# Editing an antibody Fv against the SIS domain of glutamine--fructose-6-phosphate aminotransferase

Target, from Clostridium perfringens: LIKEFAVKASTEKDLYFLGRGMDYGVAMEGSLKLKEISYIHSEAYAGGELKHGPIALIEKDIPVISLLTQRELMDKMISNVQEVVTRGANVLGVCFKGDMEESKRKMFEGLIEIPETLSLLSPVLSVVPLQLFSYYVAKAKGFDVDKP

Starting Fv: VH: QVQLQQSDAELVKPGASVKISCKASGYTSNMPSVHWAKQKPEQGLEWIGYINIYSDITKYNEKFKGKATLTADKSSSTAYMQLNSLTSEDSAVYFCKRSDPEHWGQGTTLTVSS VL: DIQMTQSPASLSVSVGETVTITCRASENILLALAWYQQKQGKSPQLLVYAADDLKDGVPSRFSGSGSGTQYSLKINSLQSEDFGSYYCQHYNFRSLTFGGGTRLEIK

Predicted structure:
Amino acid sequence: LIKEFAVKASTEKDLYFLGRGMDYGVAMEGSLKLKEISYIHSEAYAGGELKHGPIALIEKDIPVISLLTQRELMDKMISNVQEVVTRGANVLGVCFKGDMEESKRKMFEGLIEIPETLSLLSPVLSVVPLQLFSYYVAKAKGFDVDKP
Amino acid sequence: QVQLQQSDAELVKPGASVKISCKASGYTSNMPSVHWAKQKPEQGLEWIGYINIYSDITKYNEKFKGKATLTADKSSSTAYMQLNSLTSEDSAVYFCKRSDPEHWGQGTTLTVSS
Amino acid sequence: DIQMTQSPASLSVSVGETVTITCRASENILLALAWYQQKQGKSPQLLVYAADDLKDGVPSRFSGSGSGTQYSLKINSLQSEDFGSYYCQHYNFRSLTFGGGTRLEIK
Repeated sequence: LIKEFAVKASTEKDLYFLGRGMDYGVAMEGSLKLKEISYIHSEAYAGGELKHGPIALIEKDIPVISLLTQRELMDKMISNVQEVVTRGANVLGVCFKGDMEESKRKMFEGLIEIPETLSLLSPVLSVVPLQLFSYYVAKAKGFDVDKP
Repeated sequence: QVQLQQSDAELVKPGASVKISCKASGYTSNMPSVHWAKQKPEQGLEWIGYINIYSDITKYNEKFKGKATLTADKSSSTAYMQLNSLTSEDSAVYFCKRSDPEHWGQGTTLTVSS
Repeated sequence: DIQMTQSPASLSVSVGETVTITCRASENILLALAWYQQKQGKSPQLLVYAADDLKDGVPSRFSGSGSGTQYSLKINSLQSEDFGSYYCQHYNFRSLTFGGGTRLEIK
């Protein structure tokens, strides 16, 4: 799933990461890693900042990676994902197994479900999919994934 | 197990319209985009366009604008393709497929005959 | 607009032979390529995705390779069930583009 999304994203000029709370920090780290390895124009946004202008950057077919591991912020994150999906974004979501309602799954192009853990440890698990994503994008572009 | 079930073969007259359906079924369908392709007998595949069942956003191959209209019913997870002003050039097998590389519908044969 | 040029258009070979089918893209497609087998009257069946990943259940005699603008499907030691049509397909978030196809026939 991650590899297929990454291969498709490799041909795009822009990619956005979304996250709230601790997920915002992981989103920023994922965006920075992708930029360093692949030269894709990537940005991380807190969901609440979309209304300040970044939503205008979402065009049809743009890839977005959204982190949804903060259960108390789930409803707000779902609303943010819905906003970008109605603009035509293709969203890869990352959430804990069991947290995504069946009715909400349809808006995601893909959904990575990671094992449940203590909330303070969620960044340790959620960063792994983003690292794999960056690895596959760099590999598709022919870059040396062993060097910064 | 995800399956794409298309409507039955159609035999229609020139000038008519037809509507072909593609219903997703299985445990979970979280692939909102449904693509359509045309294959004339003994020939290759042509991409027609896609529709996102969740958002109703569509995109068309320029070659098929005006010929094909894509719609969807999100409550039944069904995508539709309407073909208008049919001619013999529209006789083909039409496939729906999900955005992932694996899942294709079984195909719907359209025959346009005088 | 990306164009996919697939060759050969047809091939007549014997069981046990090794075959290579080639797909050339008009620009770098960054490994975003799938290979399909299509039997007459059936929908395409996935063999390879992401240029070189073999779908689970596909025999190991099939392999994909390539990068940039040139990709290949190799079939070692052809079996009688391998005859049929083969297509490459470039895919991304925006559209699908198919190669013209290769008909593989028994000699």

The site spans the target's helix from K3 to T11, the neighboring E12, the loop around D61, and the stretches V85–N90, R105–E109 and K139–K141. Binder residues are prefixed H: (heavy) or L: (light), target residues have no prefix, and numbering is sequential along each chain. Every structure and outcome here is a prediction, with nothing measured.

## L:A32Y

L:A32, in CDR-L1, grazes V7. How does tyrosine compare?

Result: The calculation strongly disfavors this mutant and cannot place it reliably. The ring probably lacks room against the helix.

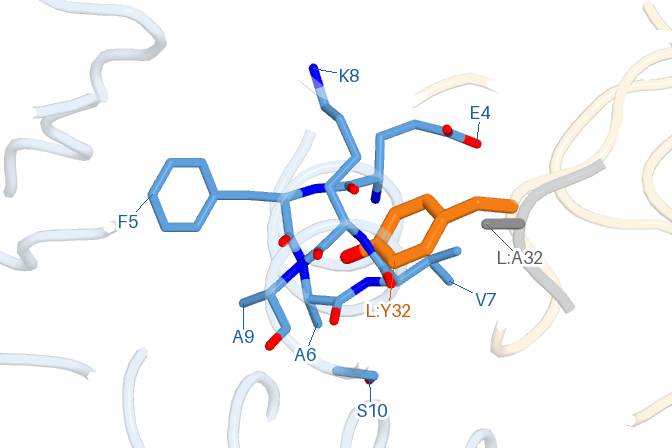
L:A32Y overlaid on the earlier pose near V7, with the old side chain gray, the new orange and target residues blue. Each close-up shows one of several predicted models, with close polar atoms joined by dashes; some don't hold up in repeat predictions, and the text doesn't count them.

## L:L30N

L:L30 rests against S10, T11, A140 and K141. What does asparagine do here?

Result: It is favored, and becomes the best design so far. L:N30 keeps those neighbors and hydrogen-bonds to S10, backbone included, which leucine's side chain cannot do. That probably helps, though H:S33 also gains a bond to E109.

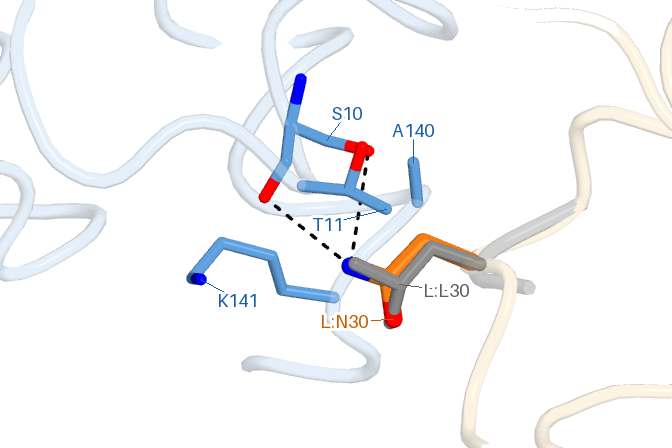
L:L30N beside S10, T11, A140 and K141.

## H:S99H

H:S99, in CDR-H3, hydrogen-bonds to E109. How does histidine fare?

Result: The calculation disfavors it. The ring touches E109 without the bond, and may fit awkwardly here.

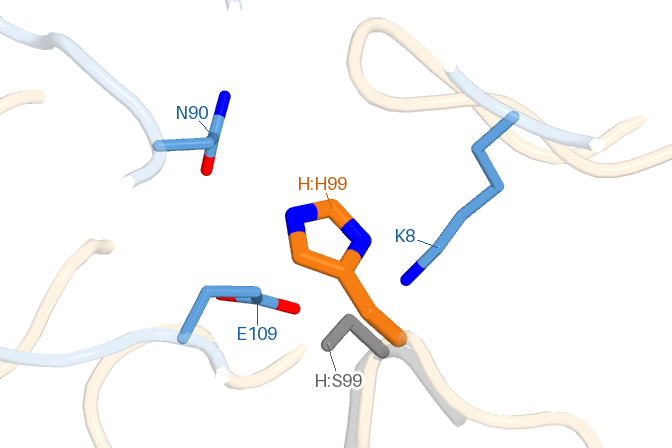
H:S99H with K8, N90 and E109.

## L:R94Y

L:R94, in CDR-L3, forms salt bridges with E12 and D61. What happens with tyrosine?

Result: This mutant is strongly disfavored. Tyrosine still touches D61, but the bridges vanish, as does one between H:K59 and D61. These acids likely need a positive partner.

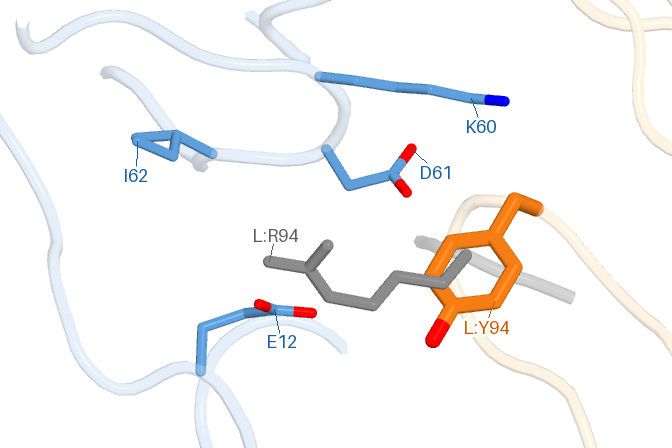
L:R94Y near E12, K60 and D61.

## H:N52K and L:A32G

H:N52, in CDR-H2, lightly touches E109, and L:A32 grazes V7. How do lysine and glycine perform together?

Result: Favored by the calculation, the pair joins L:L30N in the best design so far. H:K52 forms a salt bridge with D61, replacing that of H:K59, and hydrogen-bonds to N90 and the G88 backbone. L:G32 still only grazes V7. Lysine's reach and charge are the likelier explanation, but neither edit is tested alone.

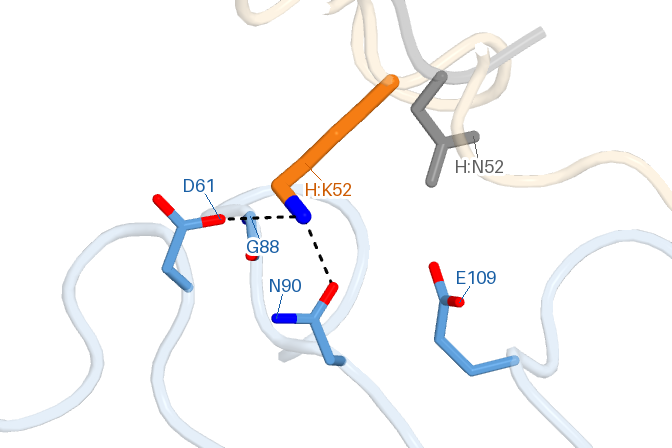
H:N52K among D61, G88, N90 and E109.

## L:N30Y and L:R94Y

L:N30 hydrogen-bonds to S10, while L:R94 bridges E12 and D61. What if both become tyrosine?

Result: The calculation strongly disfavors the pair. L:Y30 lies against T11, A140 and K141, and L:Y94 touches K8, E12 and D61 and bonds to N90. These contacts apparently cannot replace the S10 bonds and salt bridges, though L:R94Y could explain the drop by itself.

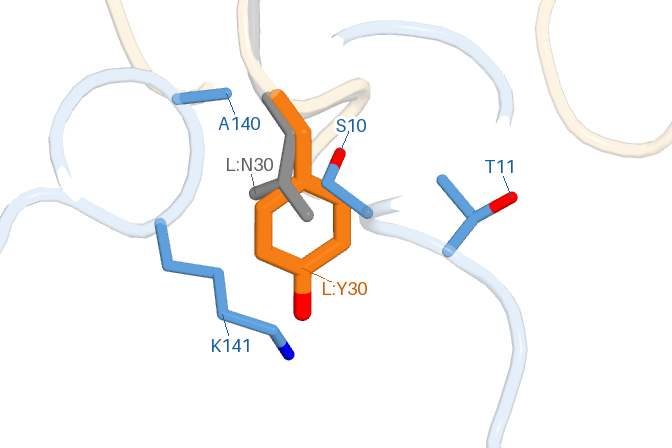
L:N30Y beside S10, T11, A140 and K141.

## H:S33G

H:S33, in CDR-H1, hydrogen-bonds to E109. What follows from removing its side chain?

Result: The calculation is indifferent, so serine stays. Glycine makes no lasting contact, suggesting that this bond is dispensable.

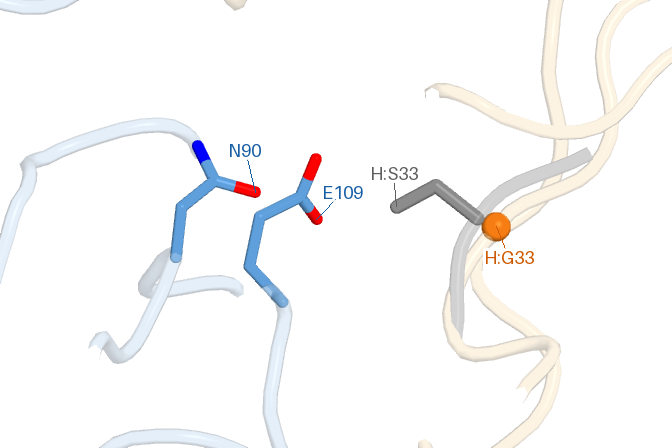
H:S33G near N90 and E109.

## H:S99L

Can leucine stand in for H:S99, with its hydrogen bond to E109?

Result: It comes out about level and is not kept. Leucine leans on K8, and both H:99 and H:S33 lose their E109 bonds. A lost bond alone therefore seems not to explain histidine's setback, although that mutant had a different parent.

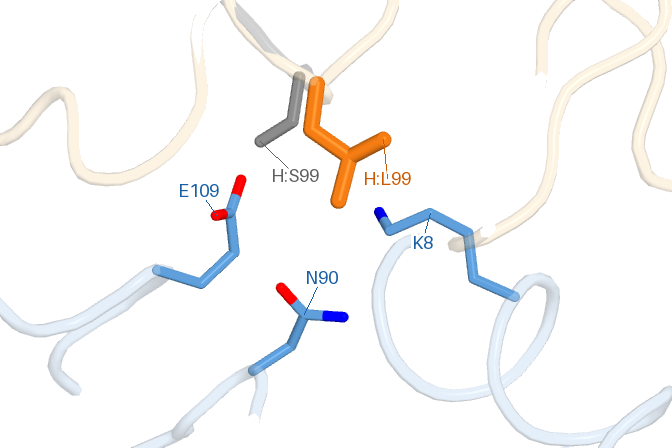
H:S99L with K8, N90 and E109.

## L:N30Y and L:R94N

How does the design respond when tyrosine replaces L:N30 at S10 and asparagine replaces L:R94 at E12 and D61?

Result: The mutant is disfavored, though less than the double tyrosine. L:Y30 again lacks the S10 bonds, while L:N94 hydrogen-bonds to E12 and touches D61. A neutral donor may partly substitute for arginine.

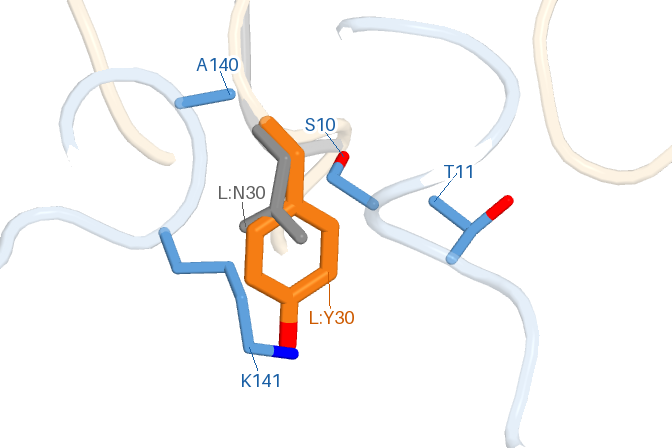
L:N30Y near S10, T11, A140 and K141.

## H:I57E

H:I57, in CDR-H2, lies against K60 and R87. How does glutamate fare there?

Result: It is disfavored by the calculation. Glutamate touches K60 but forms no salt bridge with either basic residue, and H:Y50 loses its packing against D61. The charge may be unwelcome so near D61.

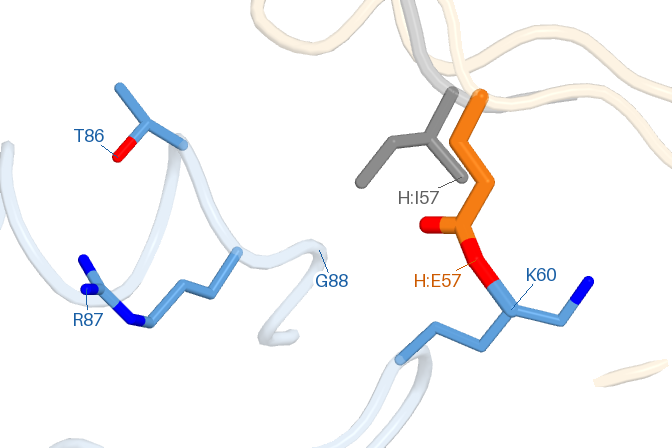
H:I57E with K60, T86, R87 and G88.

## H:P101A and L:Y49M

H:P101, in CDR-H3, and the framework residue L:Y49 both rest against E4. What do alanine and methionine change?

Result: The pair is neither favored nor disfavored, and is dropped. Methionine keeps the contact, and alanine bonds to E4 through its backbone, probably using the NH that proline lacks. L:Y91 loses its E4 bond, so gains and losses may cancel.

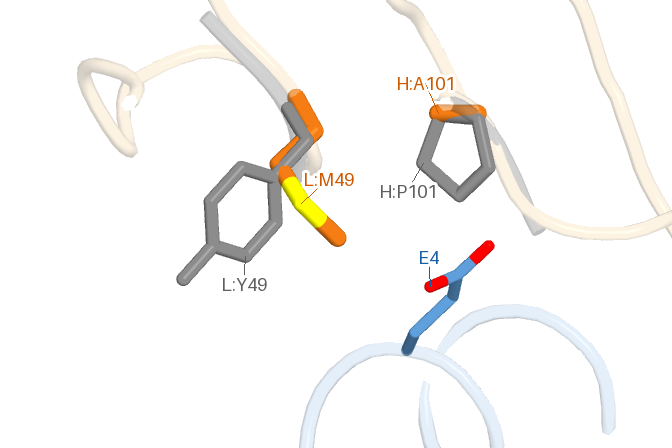
H:P101A and L:Y49M around E4.

## H:S55R and L:G32W

H:S55, in CDR-H2, touches T86, and L:G32 grazes V7. What happens with arginine and tryptophan?

Result: Strongly disfavored, this mutant has no dependable predicted arrangement. Tryptophan probably crowds the helix, echoing L:A32Y, and arginine's share cannot be separated.

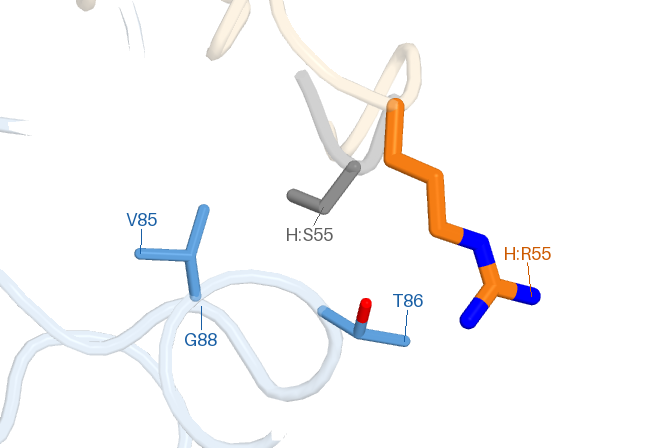
H:S55R near V85, T86 and G88.

## H:T28N and H:S55A

H:T28, in CDR-H1, has no lasting target contact, while H:S55 touches T86. How do asparagine and alanine compare?

Result: The calculation favors the pair, making it the best design so far. H:N28 brushes R105 and H:A55 stays against T86. H:P32 gains contact with M107, while H:I57 leaves R87. These small shifts do not clearly explain the gain or show which edit matters.

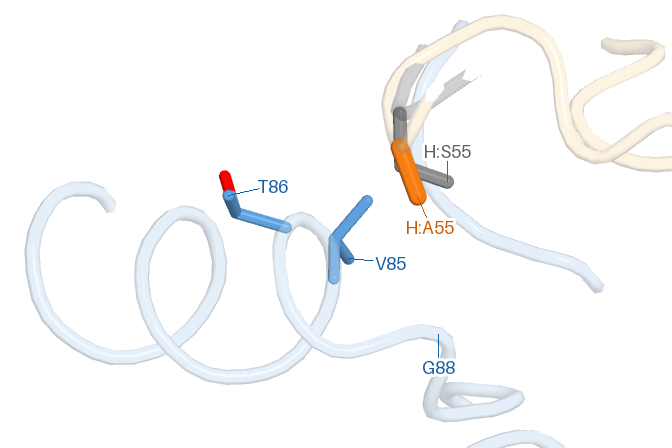
H:S55A near V85, T86 and G88.

## H:K52S and L:F93E

H:K52 bonds to D61, G88 and N90. L:F93, in CDR-L3, nestles among F5, K8, A9, E12, P63 and N90. What do serine and glutamate do?

Result: The calculation strongly disfavors them, and the binder's placement becomes uncertain. Serine lacks lysine's reach and charge, and glutamate brings an acid to a partly nonpolar pocket near E12. Either could be responsible.

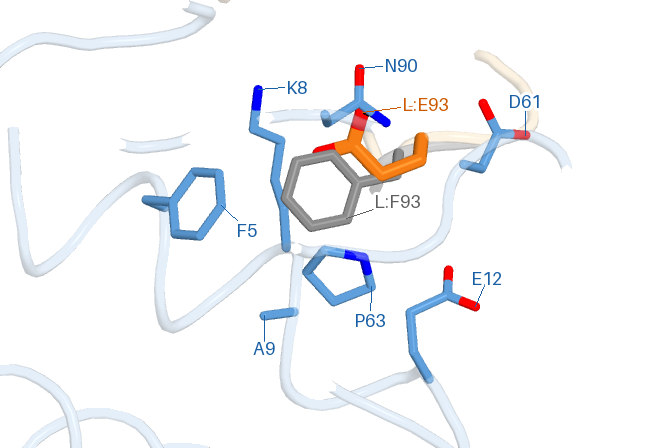
L:F93E among F5, K8, A9, E12, P63 and N90.

## H:Y27L

H:Y27, in CDR-H1, makes no persistent contact with the target. How does leucine fare?

Result: The calculation has no real preference, so tyrosine remains. Leucine makes no persistent contact either, which probably explains the tie.

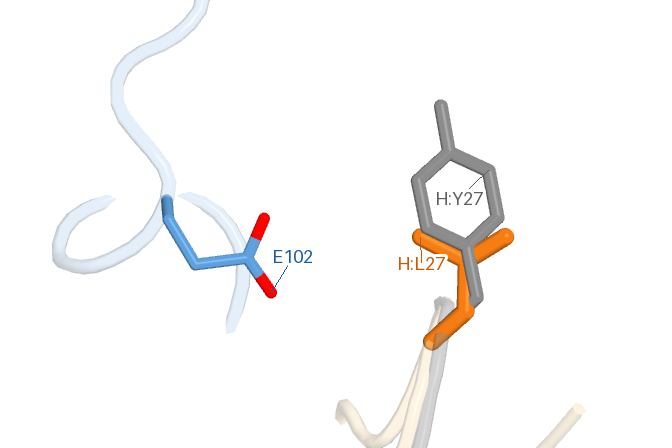
H:Y27L shown with E102.

## H:S33G and L:R94G

H:S33 bonds to E109, and L:R94 bridges E12 and D61. What if both become glycine?

Result: This mutant is disfavored. H:G33 loses contact, L:G94 only brushes D61, and H:K52 loses its G88 bond. Since H:S33G alone was neutral in an earlier design, the missing arginine is the likelier cause.

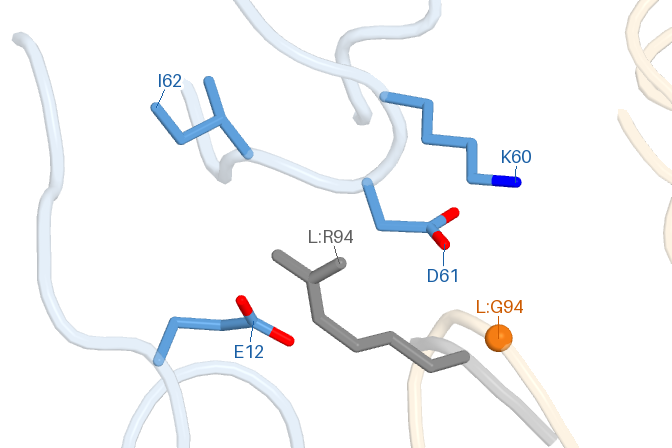
L:R94G near E12, K60 and D61.

## The final design

The overall best carries L:L30N, H:N52K, L:A32G, H:T28N and H:S55A. The calculation strongly favors it over the start, and its predicted interface is confident.

Final Fv: VH: QVQLQQSDAELVKPGASVKISCKASGYNSNMPSVHWAKQKPEQGLEWIGYIKIYADITKYNEKFKGKATLTADKSSSTAYMQLNSLTSEDSAVYFCKRSDPEHWGQGTTLTVSS VL: DIQMTQSPASLSVSVGETVTITCRASENINLGLAWYQQKQGKSPQLLVYAADDLKDGVPSRFSGSGSGTQYSLKINSLQSEDFGSYYCQHYNFRSLTFGGGTRLEIK

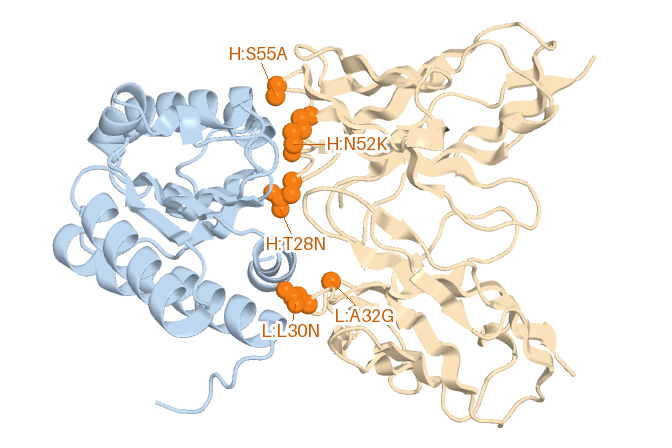
The final complex, with the target pale blue, the binder pale orange and side chains that differ from the start as orange spheres.

## What this target wants

The predictions favor positive charge facing E12 and D61. Arginine at L:94 has the clearest support, since every mutant replacing it is disfavored. Lysine at H:52 and phenylalanine at L:93, in the pocket by F5 and P63, also appear to carry the interface, though both are tested only in paired edits.

They also favor a compact hydrogen-bonding residue at L:30 for S10, a tiny one at L:32 opposite V7, and isoleucine over glutamate at H:57. Alanine at H:55 and asparagine at H:28 are supported only together. H:27, H:33, H:101 and L:49 tolerate the edits tried.

The calculation argues against large rings at L:32, histidine at H:99, and giving up the S10 bonds or L:94 salt bridges in exchange for more packing.